The target is a bacterial L-2-amino-thiazoline-4-carboxylic acid hydrolase.

Target sequence: MTSTHDRPRVIFPKDWSFDLSDELVDRIRGEFEPDDVVAELAPKVAGKPIGEAEGIARAYFEEFGRRWMDRAIELGEVFADRTYLNLKAAVAKTGEMGFPLIPERFIEVAYLSTQPIYSLPIVEASRDAFVFKMVFCDTIAELREQCGDELADRLPCSNGCLAAVDRAFSATGYPADVVQDASVVGGEFCQFTARPRAG

Starting binder sequence: MSFNELVLTAARFLVRGPLSIEEVQSQYGDPRPFAEALEEYFEEEGIEVDEEELKQVAKTIISLAFFYEDPKQIEAISEELAED

Predicted structure:
Amino acid sequence: MTSTHDRPRVIFPKDWSFDLSDELVDRIRGEFEPDDVVAELAPKVAGKPIGEAEGIARAYFEEFGRRWMDRAIELGEVFADRTYLNLKAAVAKTGEMGFPLIPERFIEVAYLSTQPIYSLPIVEASRDAFVFKMVFCDTIAELREQCGDELADRLPCSNGCLAAVDRAFSATGYPADVVQDASVVGGEFCQFTARPRAG
Amino acid sequence: MSFNELVLTAARFLVRGPLSIEEVQSQYGDPRPFAEALEEYFEEEGIEVDEEELKQVAKTIISLAFFYEDPKQIEAISEELAED
Repeated sequence: MTSTHDRPRVIFPKDWSFDLSDELVDRIRGEFEPDDVVAELAPKVAGKPIGEAEGIARAYFEEFGRRWMDRAIELGEVFADRTYLNLKAAVAKTGEMGFPLIPERFIEVAYLSTQPIYSLPIVEASRDAFVFKMVFCDTIAELREQCGDELADRLPCSNGCLAAVDRAFSATGYPADVVQDASVVGGEFCQFTARPRAG
Repeated sequence: MSFNELVLTAARFLVRGPLSIEEVQSQYGDPRPFAEALEEYFEEEGIEVDEEELKQVAKTIISLAFFYEDPKQIEAISEELAED
């Protein structure tokens, strides 16, 4: 790694998060619990030819991801913590730090509420990119449990994460190009990169 | 003291030293060393904070230090926020 002033450092894992209240977490979890989400999807794909099942799941997860993140943003603003409020005010006065800190906060709301993690595993957080990964994911685990490994690995659950992350950046005013760099299907983790969209 | 006033106090600690801004930036992944130094400073200043509040103040300063290179810039913005 080179000078920290030219690029912010790779930080892994971040041992801390925004202070998310129990009520915020409980509400998001209650609406977007992975086993309930998969239980809703499973009968829609049962008995379908695989190409049709993939299409149904793609559309389902894309809609789920948008709903999940829209709700995380809505409730995350209602239950705003003091650190977030301070940083948001600093962003408003300076025009700096908004990318990636503001969308990151809502990604933390969504993932910390619904996945078995205590902090978001961040690969990079800089003016140029936001990169995070998920080593453990209850959504793919539930897909495999409820649908079997072969079908689950064909259903594109990561389209939900892509839609959610894209929504976090676009809805907060920091539009980004979001890609998936790695997948827990055929690999060890899912990884996502957001880069500011050229203005 | 309001939260923003605590953050301003922490920004003033950063301006004085003993920790450099580079040392604080390096603690983005683990705020405990800075939080411990800050706790000692708050005790010297007679300011009572609980562990959760101190942790949040430290996280806030570390986040600001990530984007501002000069501790005086962090102090300046923190003064504006504390006045609001």

All structures and binding effects described here are computer predictions, not measurements.

Trial 1. The template, meaning the best design so far, begins as the starting binder. Its P31 and K59 rest against target W16, and K59 hydrogen-bonds to the target's S17 backbone. Is predicted binding enhanced by replacing P with Q at position 31 and K with E at position 59?

Result: No, diminished. E59 forms salt bridges with target K14 and R105, but neither new residue lies against W16. The charge pairs apparently cannot repay the lost packing.

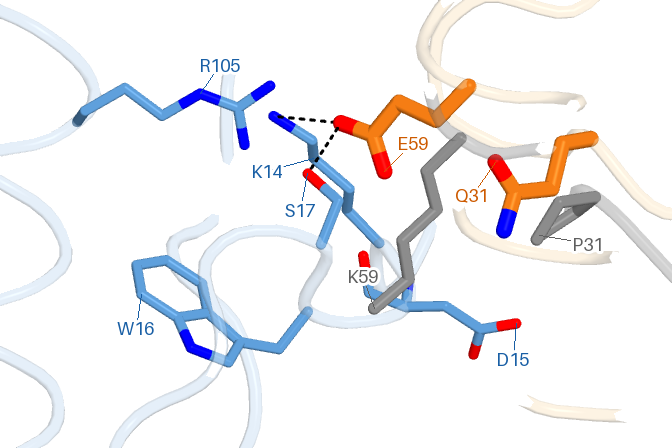
Binder positions 59 (K to E) and 31 (P to Q) near target K14, W16 and R105, with old side chains gray, new ones orange and target residues blue. Here and below, any dashes link polar atoms that lie close in one sampled model; the description keeps to bonds found in a majority of the models.

Trial 2. Binder F3 leans on target R82, and K59 on W16. Is it true that F to A at position 3 and K to R at position 59 would leave predicted binding unaffected?

Result: No, it would drop sharply. R59 leaves W16 for target F18, T83 and E108. The binder shifts, and its E53 loses a salt bridge with target R82. Either replacement could be responsible.

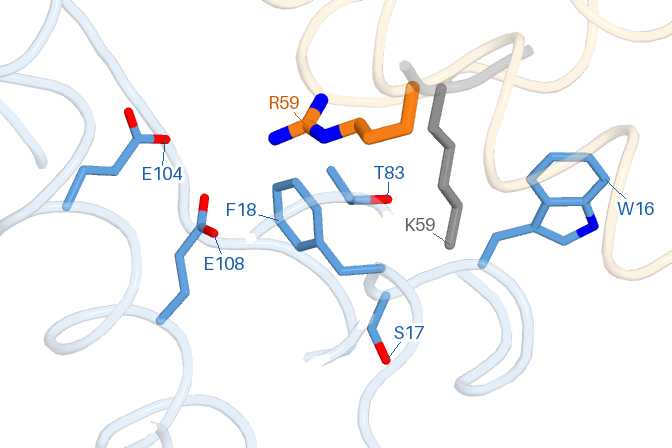
K to R at binder position 59, with target W16, F18, T83 and E108.

Trial 3. Binder E69 hydrogen-bonds to target H5, while F3 contacts R82. Imagine the template with F to Q at position 3 and E to R at position 69. How would its predicted affinity compare?

Result: Lower. Q3 still meets R82, but R69 finds no lasting partner, and binder N4 and T60 lose their hydrogen bonds to target N86 and T83. T60's new bond to N86 seemingly falls short of compensating.

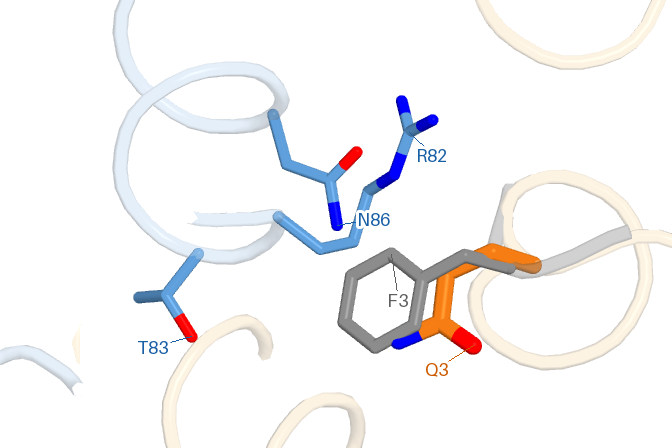
F to Q at binder position 3, with target R82, T83 and N86.

Trial 4. Binder L64 sits against target L87 and M97, and D84 pairs with K93. How do L to V at position 64 and D to W at position 84 affect the modelled bound state?

Result: It is strongly destabilised. The shorter V64 misses L87, and W84 lies against A89 and K93 without a charge to offer. The binder moves, plausibly in response, and its Y28–G29 loop loses backbone hydrogen bonds to target W16 and D15.

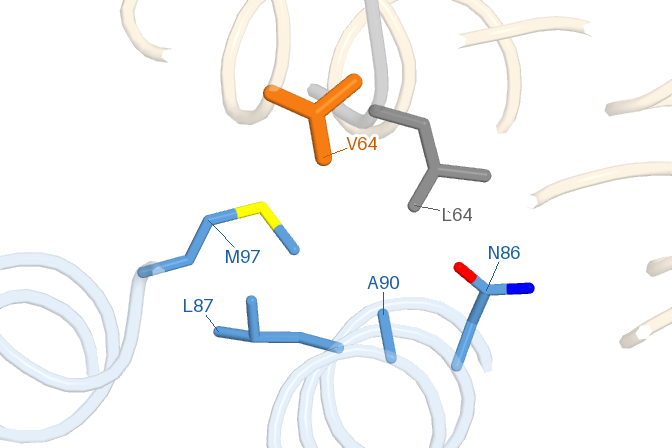
L to V at binder position 64, with target L87 and M97.

Trial 5. Binder E80 touches target K93, and L81 touches A89, A90 and K93. Do E to D at position 80 and L to Y at position 81 enhance predicted binding?

Result: No, it is greatly diminished, and no reliable bound arrangement emerges. Tyrosine may be too bulky here, or aspartate too short.

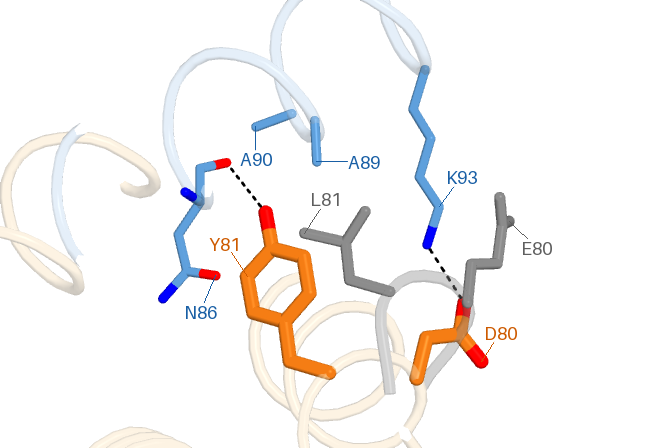
Binder positions 81 (L to Y) and 80 (E to D), with target A89, A90 and K93.

Trial 6. Binder V7 grazes target N86, while Y68 hydrogen-bonds to T94 and contacts M97. Would V to F at position 7 and Y to R at position 68 leave predicted binding unaffected?

Result: No, it would fall steeply, and the binder's placement becomes uncertain. Added bulk or a charge beside M97 might interfere.

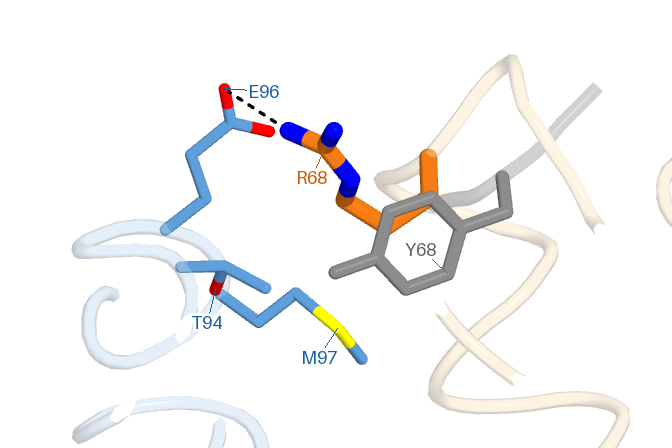
Y to R at binder position 68, with target T94, E96 and M97.

Trial 7. Binder F3 rests on target R82, and D30 lies near the similarly charged D15. With F to V at position 3 and D to M at position 30, how would predicted affinity compare?

Result: Much lower, with no dependable complex. Removing a repulsion should help in principle, so the lost ring is a suspect, though an unproven one.

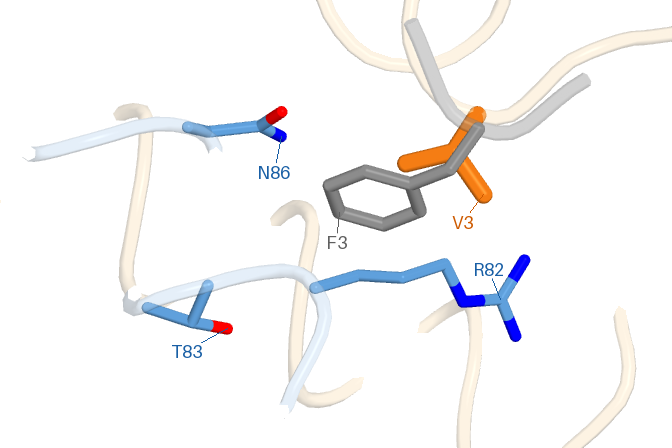
F to V at binder position 3, with target R82, T83 and N86.

Trial 8. Binder E22 has no lasting target partner, whereas F3 has R82. What do F to L at position 3 and E to W at position 22 do to the modelled bound state?

Result: They destabilise it severely, leaving the binder's position unresolved. Leucine may substitute poorly for a flat ring against arginine, but W22 could also be responsible.

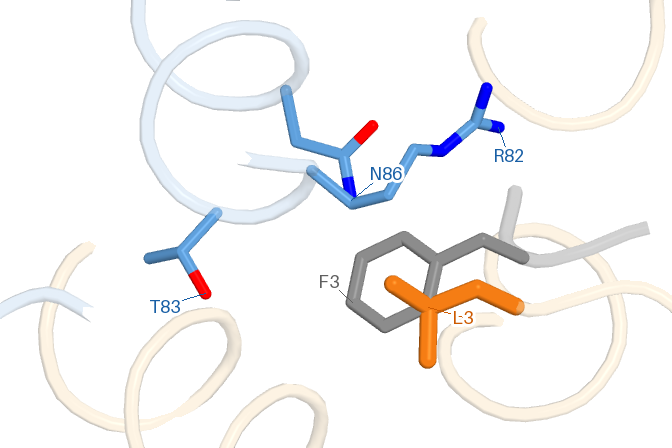
F to L at binder position 3, with target R82, T83 and N86.

Trial 9. Binder Q56 contacts target D19 and hydrogen-bonds through its backbone to T83, while L81 lies against A89, A90 and K93. Is predicted binding enhanced by Q to L at position 56 and L to F at position 81?

Result: No, greatly diminished. As in trial 5, a ring at 81 accompanies an unreliable complex, suggesting limited room. Leucine may also suit the charged D19 poorly.

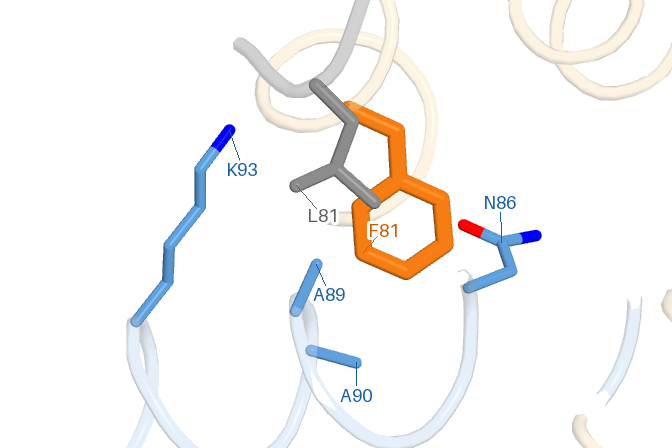
L to F at binder position 81, with target A89, A90 and K93.

Trial 10. Binder F3 contacts target R82. F67 lies against M97, L101 and R127, with a backbone hydrogen bond to R127. Would F to Y at position 3 and F to I at position 67 leave predicted binding unaffected?

Result: No, it would rise substantially, and this becomes the template. Y3 retains R82, and I67 retains L101 and the backbone bond. Binder Y28 gains target V10, L101 and a hydrogen bond to E104, although L64 loosens its contacts. The smaller I67 may let the binder settle better, but the replacements' contributions cannot be separated.

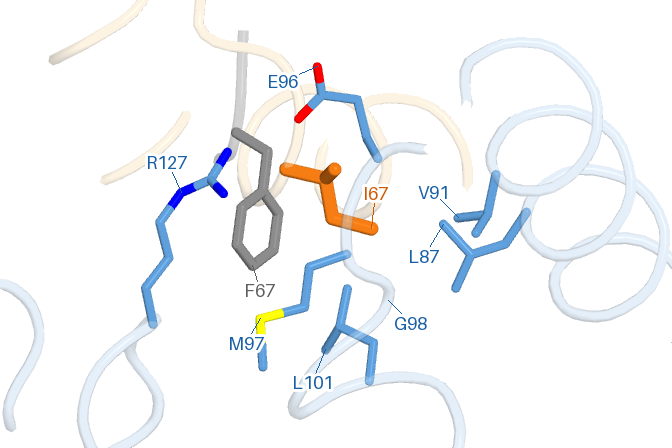
F to I at binder position 67, with target M97, L101 and R127.

Trial 11. In this template, Y3 meets target R82, and L64 only brushes N86, L87 and A90. With Y to F at position 3 and L to I at position 64, how would predicted affinity compare?

Result: Much lower. F3 keeps R82 and I64 reaches L87 and M97, but binder R32 loses its salt bridge to target D15. The missing hydroxyl could matter, as could isoleucine's branching near the helix backbone.

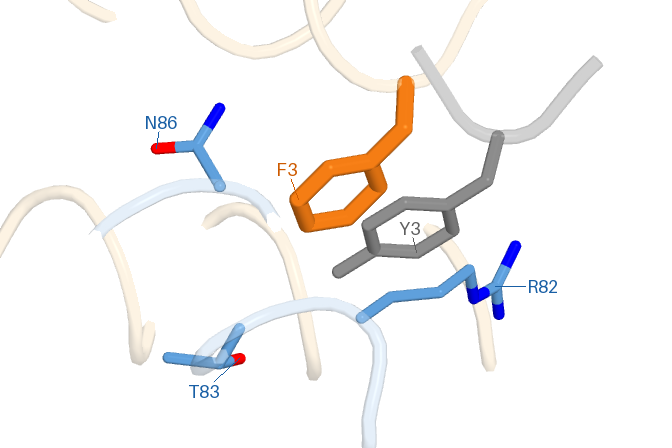
Y to F at binder position 3, with target R82, T83 and N86.

Trial 12. Binder T60 hydrogen-bonds to target T83 and touches N86, and Y3 touches R82. How do Y to P at position 3 and T to S at position 60 affect the modelled bound state?

Result: It is strongly destabilised. P3 still touches R82, and S60 keeps T83 but loses N86. Binder N4 and E53 lose their bonds to target N86 and R82, suggesting that smaller side chains support this patch poorly.

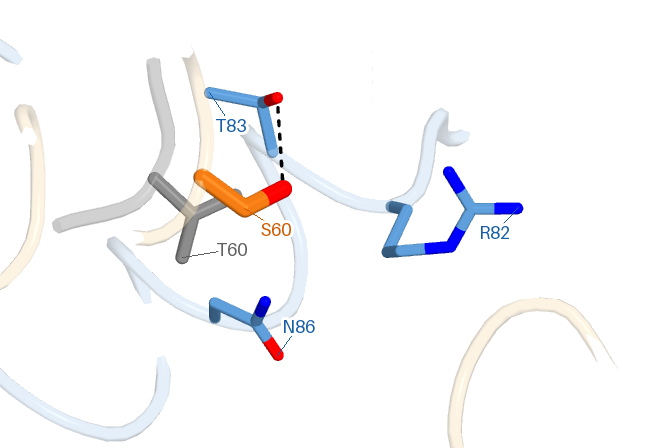
T to S at binder position 60, with target T83 and N86.

Trial 13. Binder G29 shares a backbone hydrogen bond with target D15, and I67 engages L101 and R127. Is predicted binding enhanced by G to E at position 29 and I to M at position 67?

Result: No, greatly diminished. M67 contacts M97, P100 and L101, but the backbone bonds at both positions vanish as the binder shifts. Glycine may permit a loop shape that glutamate resists.

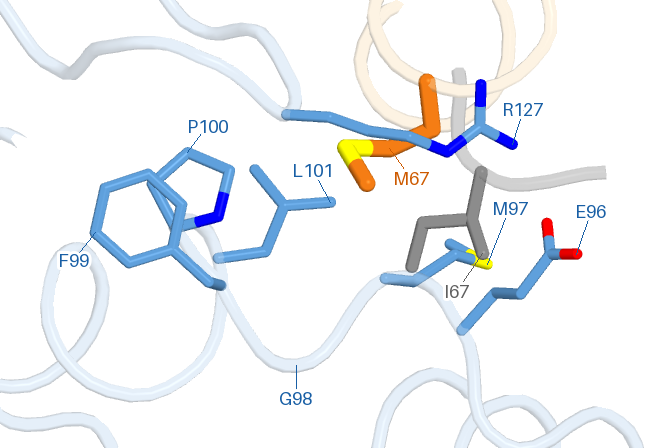
I to M at binder position 67, with target M97, P100, L101 and R127.

Trial 14. Binder E53 forms a salt bridge with target R82, and L64 skims N86, L87 and A90. Would E to L at position 53 and L to M at position 64 leave predicted binding unaffected?

Result: No, it would drop sharply. L53 only grazes R82, M64 only grazes N86, and binder Y68 loses hydrogen bonds to the target's A90 and V91 backbone. The missing charge pair probably contributes.

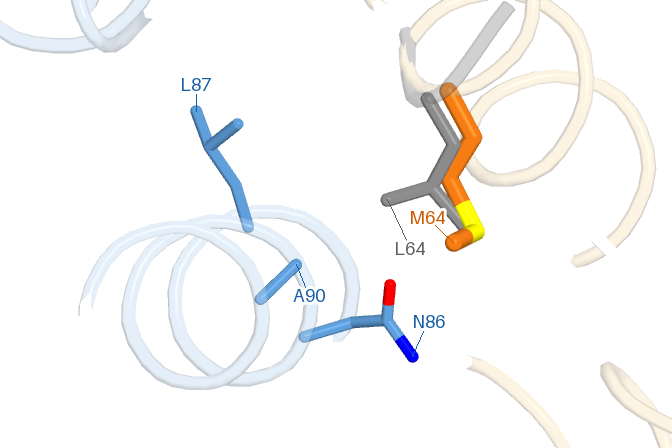
L to M at binder position 64, with target N86, L87 and A90.

Trial 15. Binder P31 rests on target W16, and L64 lightly touches N86, L87 and A90. With P to D at position 31 and L to I at position 64, how would predicted affinity compare?

Result: Much lower. D31 gives up W16 and brings negative charge near target D15, a likely repulsion. I64 makes no lasting contact, and binder Y28 loses target L101 and E104.

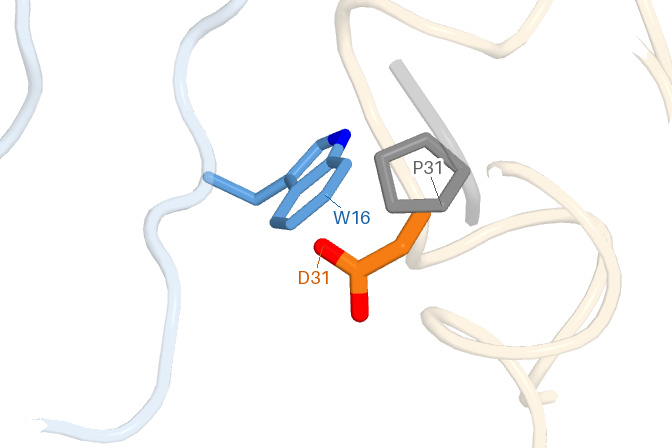
P to D at binder position 31, with target W16.

Trial 16. Binder I67 engages target L101 and R127, while D84 now has no stable partner. How do I to T at position 67 and D to E at position 84 affect the modelled bound state?

Result: It is destabilised. E84 gains a salt bridge with K93, but T67 exchanges its partners for M97. A small polar residue probably suits this greasy site less well.

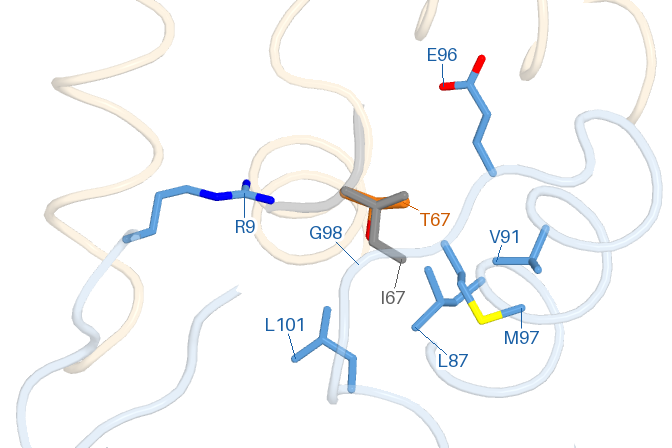
I to T at binder position 67, with target M97 and L101.

Trial 17. Binder Y3 contacts target R82. Y68 lies against A90, T94 and E96, hydrogen-bonding to T94 and the A90 and V91 backbone. Do Y to R at position 3 and Y to F at position 68 enhance predicted binding?

Result: No, it is greatly diminished. F68 keeps only a contact with T94, and the binder shifts, pulling its Y28 off target K14 and W16. R3 still meets R82, where like charges may repel.

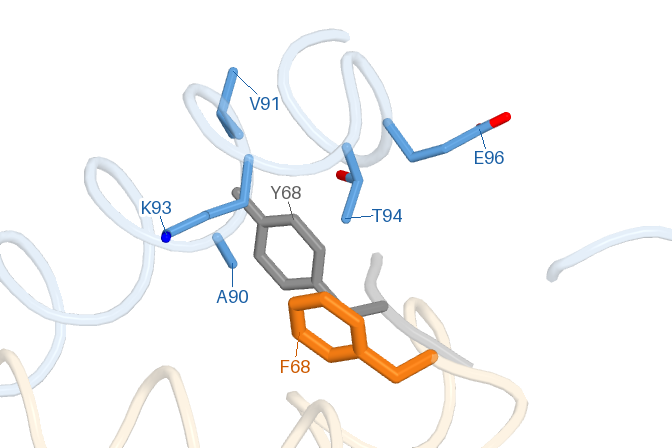
Y to F at binder position 68, with target A90, V91 and T94.

Trial 18. Binder K59 contacts target W16 and bonds to the S17 backbone, while Y68 bonds to A90, V91 and T94. Would K to R at position 59 and Y to I at position 68 leave predicted binding unaffected?

Result: No, it would rise, and both replacements are kept. R59 stays on W16, unlike in trial 2, and I68 only brushes A90, T94 and E96. Binder L64 gains firmer contact with target N86 and L87, and I77 with K93, though I67 leaves L101. Tighter packing may offset the lost hydrogen bonds, but neither replacement can be credited alone.

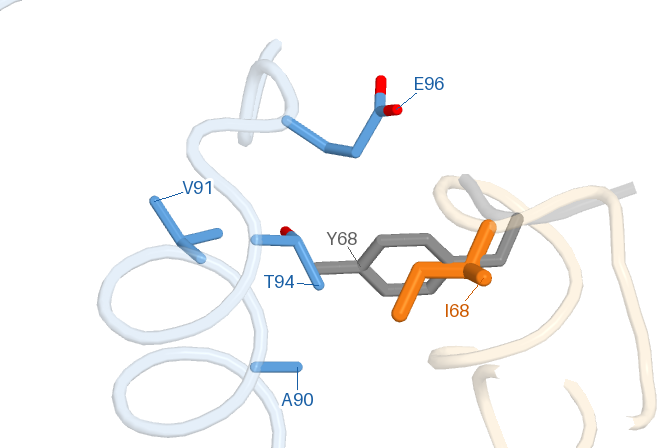
Y to I at binder position 68, with target A90, T94 and E96.

The best design carries Y3, R59, I67 and I68. Its modelled interface is confident, and it is predicted to bind far better than the start.

Final binder sequence: MSYNELVLTAARFLVRGPLSIEEVQSQYGDPRPFAEALEEYFEEEGIEVDEEELKQVARTIISLAFIIEDPKQIEAISEELAED

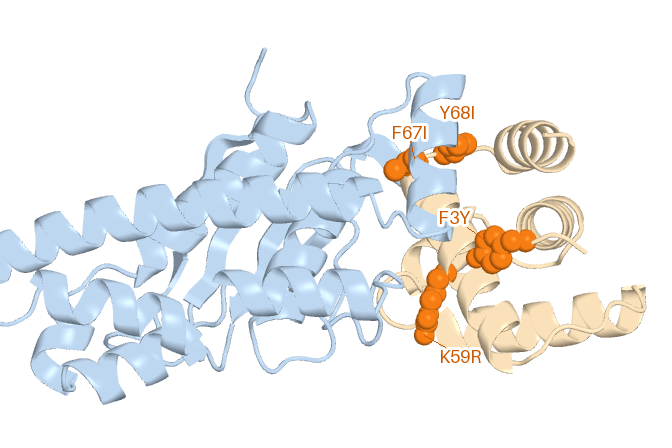
The final complex, with the target pale blue, the binder pale orange and the changed side chains as orange spheres.

Because replacements come in pairs, the preferences at individual positions are inferences. Around target R82, T83 and N86, the predictions favor tyrosine at binder position 3, an acid at 53, and the hydrogen-bonding N4 and T60. Around target D15 and W16, they favor keeping binder Y28, G29 and P31, with a positive R32 to pair with D15 and a long basic side chain at 59 to lie against W16.

Along the target surface from L87 to L101, they favor nonpolar side chains of moderate size: leucine at binder positions 64 and 81, and isoleucine at 67, whose backbone bonds to target R127. Isoleucine also serves at 68, at least alongside R59. The predictions disfavor designs with rings at 81, substitutes for L64, nonaromatic residues at 3 or extra negative charge near target D15. A new salt bridge is no guarantee of improvement when established packing is lost.